# Reshaping a nanobody against a Flavobacteriaceae nucleotidyltransferase

The nanobody covered a mostly helical surface of a Flavobacteriaceae nucleotidyltransferase, where nonpolar side chains lay among charged and polar ones. All structures and binding effects described here came from computation rather than measurement.

Target sequence: MENQDIRWKQRFEHYSNALKLLNIAVSIGYEKMDDLQKEGFVQRFEFTHELSWKLMKDYLNYQGNFEINGSRDAIREAFKVGLIQDGEVWMEMIKSRNLSSHTYDEATLRQILESVSQKYIKEFNLFFTKMTSLR

Starting nanobody: QVQLQESGGGLVQPGGSLRLSCAASGDISDIIAWGWYRQSPGKQRELVATIDIYGIKFHVYSVKGRFTISRENAKNAWYLQMNSLKPEDTGVYYCHAAHTGFRDSWGQGTQVTVSS

In silico complex, binder last:
Amino acid sequence: MENQDIRWKQRFEHYSNALKLLNIAVSIGYEKMDDLQKEGFVQRFEFTHELSWKLMKDYLNYQGNFEINGSRDAIREAFKVGLIQDGEVWMEMIKSRNLSSHTYDEATLRQILESVSQKYIKEFNLFFTKMTSLR
Amino acid sequence: QVQLQESGGGLVQPGGSLRLSCAASGDISDIIAWGWYRQSPGKQRELVATIDIYGIKFHVYSVKGRFTISRENAKNAWYLQMNSLKPEDTGVYYCHAAHTGFRDSWGQGTQVTVSS
Repeated sequence: MENQDIRWKQRFEHYSNALKLLNIAVSIGYEKMDDLQKEGFVQRFEFTHELSWKLMKDYLNYQGNFEINGSRDAIREAFKVGLIQDGEVWMEMIKSRNLSSHTYDEATLRQILESVSQKYIKEFNLFFTKMTSLR
Repeated sequence: QVQLQESGGGLVQPGGSLRLSCAASGDISDIIAWGWYRQSPGKQRELVATIDIYGIKFHVYSVKGRFTISRENAKNAWYLQMNSLKPEDTGVYYCHAAHTGFRDSWGQGTQVTVSS
């Protein structure tokens, strides 16, 4: 129990760091970035998203649920137990994460960064607040 | 506590160069990004450049190709090399550190004046 409590809290610290860096990128605004910088912004989204669902998994493992098999499972269970409130936006993030790995199209990349800036950052910040309350 | 101290500001002619330095002291173990902001008269403070613990750099478009941020881990210092300075670069420049836990540290600011 103590080791599992330490695991999700360590993951939470990594999530918090990634989220802080993503917030900085959002505050710059992708319109003020060149192509290389936009790739860095996408990278920060990718890190934050990966750490978010792994944090959900680690916390759910701490709560006794060991049947989380990937990001979709983690997000579904996190929604069911109230760690997140907008399951549709979190499922949309999965699509955006998959697209970011194969994006050759500037319009698609712009759409992903717009969604991060307008929707995903809010959900990430709400999740941060929720997990802070559980420490 | 972290203390940030800027140096290297001053008066320079258009087209000139300056190098700003930021020295950090105190507990720096939780810094995850190092940056420079500026505040022009009558405007809000804006980001100029930042570098994170992964080495990813951002520069705002208006300074791209002219300003370069760098970090020297061994000296707990980071720098802003400013080339091809323009009058619109005039302002107070602040060094910045982002910490874990959504905390920020700021220097006191150094004046940069670009005048003909």

In the starting model, CDR2 lay across target L21, A25, I28, M33, Q37 and R44, while CDR1 and CDR3 met around target K20. Numbering runs sequentially along each chain, without an antibody scheme. Every swap was made in the binder, on the best design so far, called the baseline.

## Trial 1

F58→Y/T100→L altered a CDR2 ring resting on target A25, I28, M33, Q37 and R44, and a CDR3 threonine grazing target E13 and N17. The predicted interface was far worse than the baseline's. No reliable pose emerged, so the effects of the added hydroxyl and the leucine could not be separated.

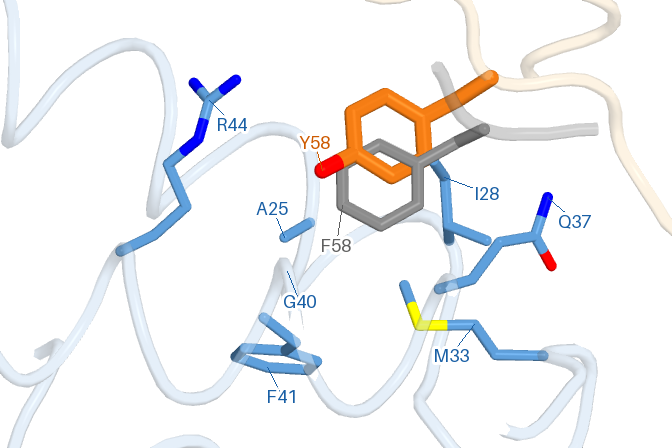
F58→Y near target I28, M33, Q37 and R44, with the old side chain gray, the new one orange and target residues blue. Dashes in these pictures mark polar contacts in a single prediction; only those that persist from model to model count as bonds in the text.

## Trial 2

T100→N/D104→Y changed the same threonine and a CDR3 aspartate salt-bridged to target K20. Under these swaps, binding was predicted to become much weaker. The pose was uncertain, but neutral tyrosine cannot form a salt bridge, which may have contributed.

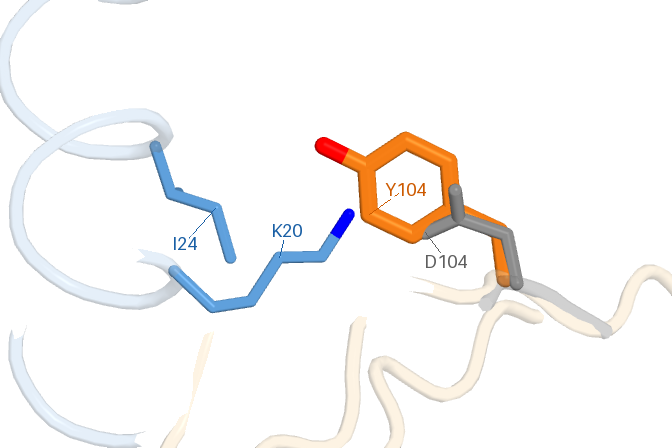
D104→Y beside target K20 and I24, with the variant laid onto the earlier pose.

## Trial 3

I53→W enlarged a CDR2 residue that had no steady target contact. The computed consequence for complex formation was a loss. No dependable pose explained it, though the bulky indole may have disturbed the loop.

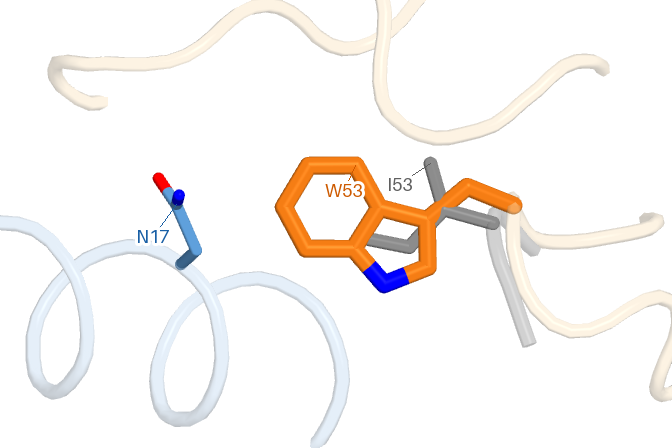
I53→W near target N17.

## Trial 4

F58→I/T100→E replaced the CDR2 ring spanning target A25 to R44 and the threonine near target E13 and N17. The pair was a predicted loss for binding, with no trustworthy pose. Isoleucine may have covered less surface, or glutamate may have been repelled by target E13.

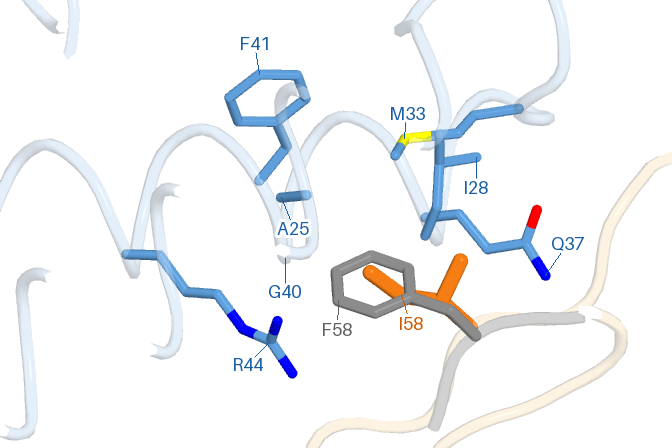
F58→I among target A25, I28, M33, Q37 and R44.

## Trial 5

I28→T/H59→Q changed a CDR1 residue without steady contacts and a CDR2 histidine hydrogen-bonded to target Q37 through backbone. The modelled interface was better than the baseline's, and both swaps were carried forward.

Binder T28 still made no steady contact, and Q59 only brushed target K32 and Q37. Binder F102 gained target S16, while D52 stopped packing against target R44. These shifts did not clearly explain the gain.

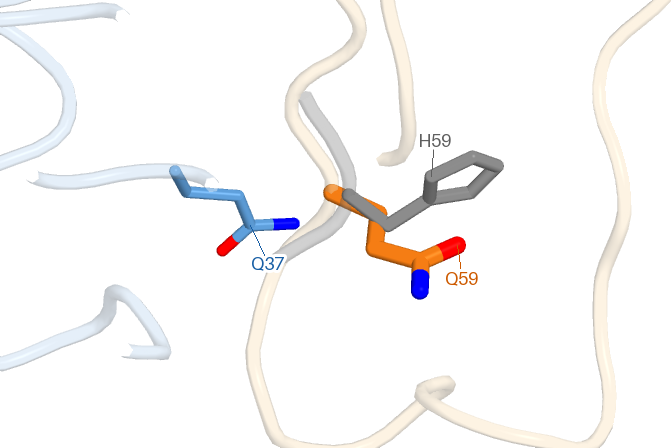
H59→Q beside target Q37.

## Trial 6

I56→W enlarged a CDR2 residue that only skimmed target G40, Q43 and R44. With this swap the interface was predicted to become stronger, and it joined the baseline.

W56 packed against target A25, I28, M33 and G40 and hydrogen-bonded to the backbone of target Q37. Binder Y54 gained target R44, although binder K64 and F102 lost packing on target D34 and S16, respectively. The indole probably suited this patch because it offers both a broad nonpolar face and an NH donor, while glycine leaves room for a large neighbour.

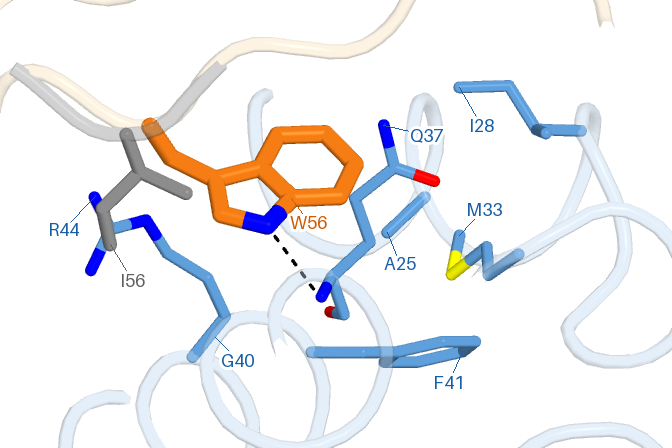
I56→W among target A25, I28, M33, Q37 and G40.

## Trial 7

Y54→N/W56→Y/F58→Y/T100→V changed three CDR2 rings and a threonine now resting on target N17. Y54 had covered target L21, R44 and F47, W56 its new patch, and F58 target I28, M33 and Q37. The computed effect on complex formation was a large loss, with no reliable pose. Shrinking the side chains at 54 and 56 plausibly removed too much packing.

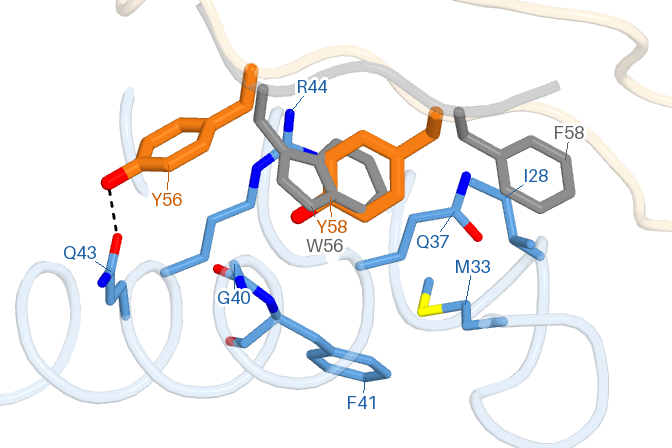
W56→Y/F58→Y near target I28, M33, Q37 and R44.

## Trial 8

T100→F/F102→M/R103→S/D104→L rewrote much of CDR3. T100 had touched target N17, and F102 target L19, K20 and F128; R103 had grazed target K20, and D104 had paired with it. The set was a large predicted loss for binding. The pose was unresolved, but removing both the F102 ring and the salt bridge may have loosened the loop's hold.

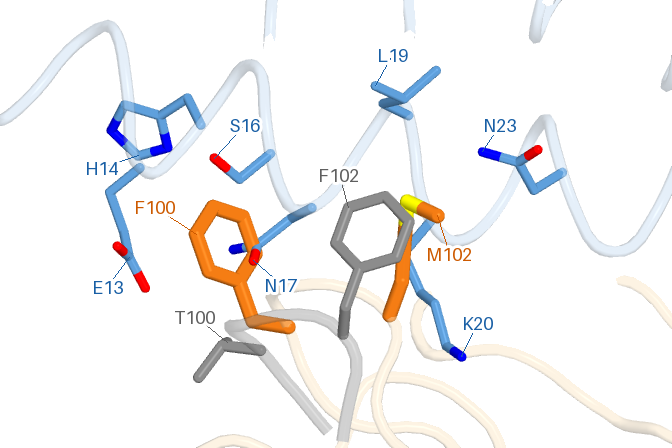
F102→M/T100→F near target N17, L19 and K20, with the variant laid onto the earlier pose.

## Trial 9

Y54→W/K57→G/F102→N/R103→K replaced the rings on target L21, R44 and F47 and on target L19, K20 and F128, plus residues skimming target Q37 and K20. The predicted interface fell far below the baseline's.

W54 no longer packed on target R44, and N102 retained only target F128, while G57 and K103 stayed peripheral. Lost packing was a likely cause, since a small amide covers nonpolar surface poorly, though no swap was isolated.

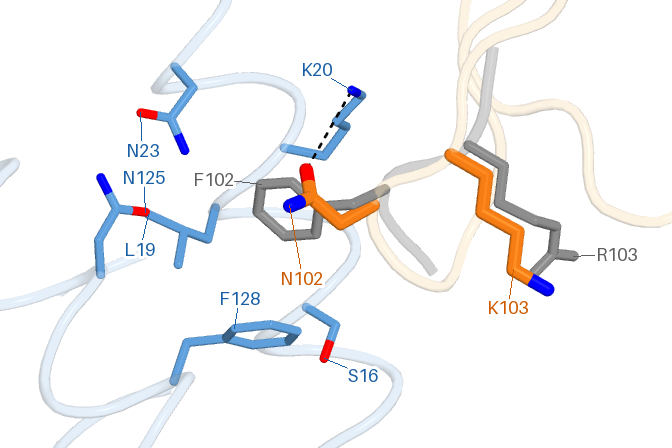
F102→N/R103→K near target L19, K20 and F128.

## Trial 10

K57→Q/D104→V neutralized a CDR2 lysine grazing target Q37 and the aspartate paired with target K20. Under this pair, binding was expected to become much weaker, and no clear pose was found. As in trials 2 and 8, the missing salt bridge was a suspect, but again another change accompanied it.

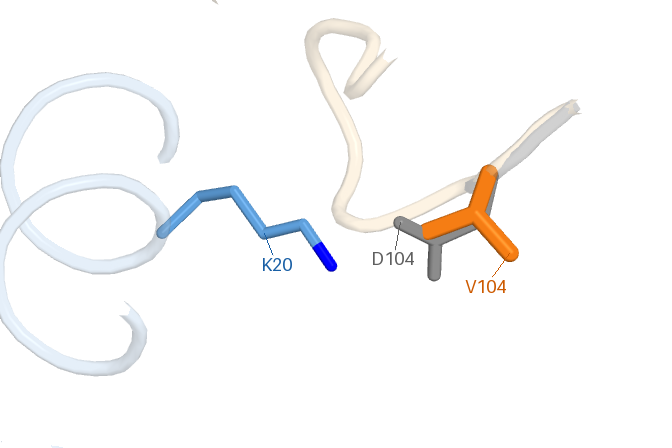
D104→V beside target K20, with the variant laid onto the earlier pose.

## Trial 11

W56→N/T100→H replaced the indole on target A25, I28, M33, Q37 and G40 and the threonine on target N17. The modelled result for complex formation was a large loss.

H100 hydrogen-bonded to target N17, but N56 merely brushed target R44. Binder F58 gained target R44, while Y54 lost both that contact and target F47. One new hydrogen bond apparently could not offset the vacated patch.

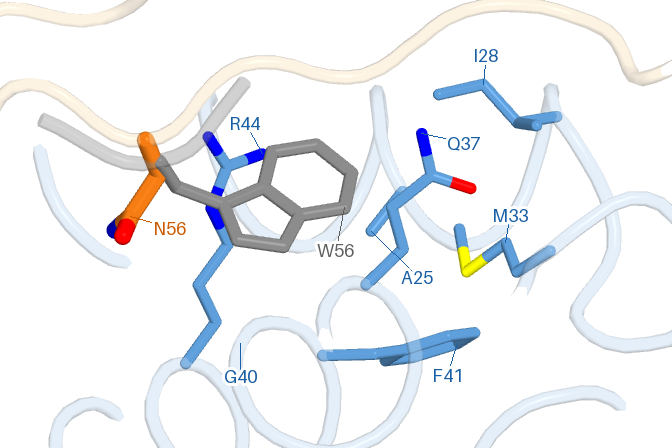
W56→N near target A25, I28, M33, Q37 and R44.

## Trial 12

T28→I/W56→L/T100→L/R103→T changed a CDR1 residue without steady contacts, the indole spanning target A25 to G40, and residues beside target N17 and K20. Together they were a large predicted loss for binding, without a dependable pose. Leucine lacks the indole's breadth and donor, so hydrophobicity alone may not have sufficed at 56.

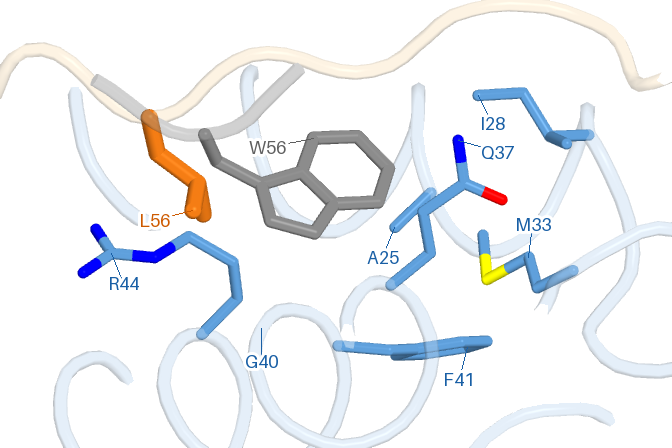
W56→L near target A25, I28, M33, Q37 and G40.

## Trial 13

I53→W/F58→Y altered an isoleucine now grazing target L21 and the ring on target I28, M33 and Q37. The computed interface was worse than the baseline's.

W53 reached target N17, while Y58 kept target I28 and M33 but lost Q37. Because I53→W alone had fared poorly in trial 3, it was the likelier cause.

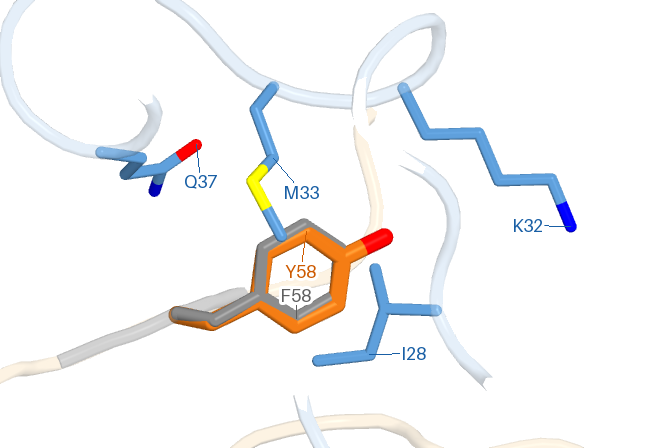
F58→Y near target I28, K32, M33 and Q37.

## Trial 14

F58→Y/H99→L/T100→S/R103→K changed the ring on target I28, M33 and Q37, the threonine on target N17, and two CDR3 residues skimming target K20. Under these swaps the interface was predicted to become stronger, and all four entered the baseline.

Y58 packed only on target I28, S100 just grazed target N17, and L99 and K103 remained marginal. Binder F102 regained target S16. CDR3 may have settled more favorably, but the contacts credited no single swap. Tyrosine was evidently tolerated at 58 in this setting.

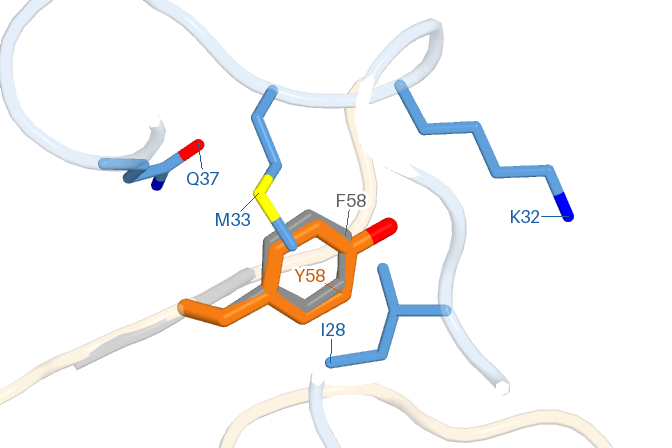
F58→Y beside target I28, K32, M33 and Q37.

## Trial 15

A33→F/K57→A/Y58→I/L99→D changed the ring on target I28 and three residues lightly touching target L21, Q37 and K20, respectively. The predicted consequence for complex formation was a large loss, with no reliable pose. Crowding in CDR1 or removal of the ring at 58 could have contributed.

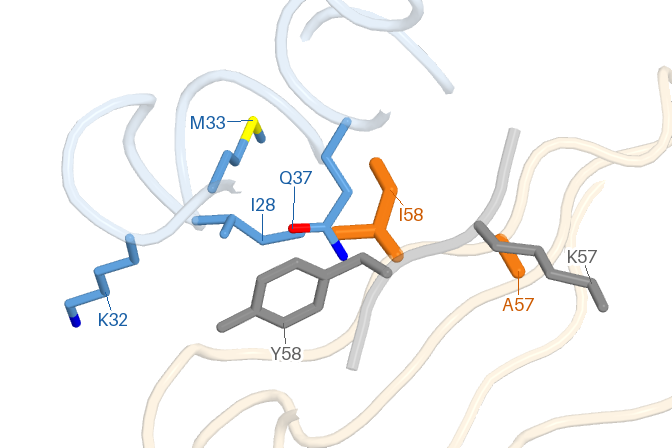
Y58→I/K57→A near target I28, K32, M33 and Q37.

## The resulting design

The best design came from trial 14 and carried I28→T/I56→W/F58→Y/H59→Q/H99→L/T100→S/R103→K. Its predicted binding was far better than the start's, and its interface was modelled with confidence.

Final nanobody: QVQLQESGGGLVQPGGSLRLSCAASGDTSDIIAWGWYRQSPGKQRELVATIDIYGWKYQVYSVKGRFTISRENAKNAWYLQMNSLKPEDTGVYYCHAALSGFKDSWGQGTQVTVSS

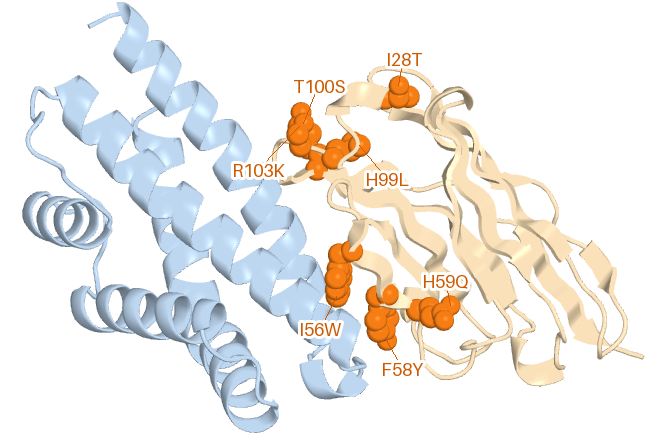
The final complex, with the target pale blue, the binder pale orange and side chains differing from the start as orange spheres.

## What the target wants from a binder

The predictions favored tryptophan at binder position 56, covering target A25, I28, M33 and G40 and hydrogen-bonding to the Q37 backbone. This was the only gain traced to a single swap. Beside it, they favored Y54 on target L21, R44 and F47, and phenylalanine or tyrosine at 58 against target I28.

In CDR3, they favored F102 on target S16, L19, K20 and F128, an acidic D104 paired with target K20, and a small hydroxyl side chain at 100. These preferences, like those at 54 and 58, were inferred from combined swaps. Binder D52's salt bridge to target R44 and the nonpolar packing of binder I32 and L47 also supported the interface, but were never varied.

The predictions argued against tryptophan at 53 and, less directly, against shrinking the interface rings or removing the charge at 104.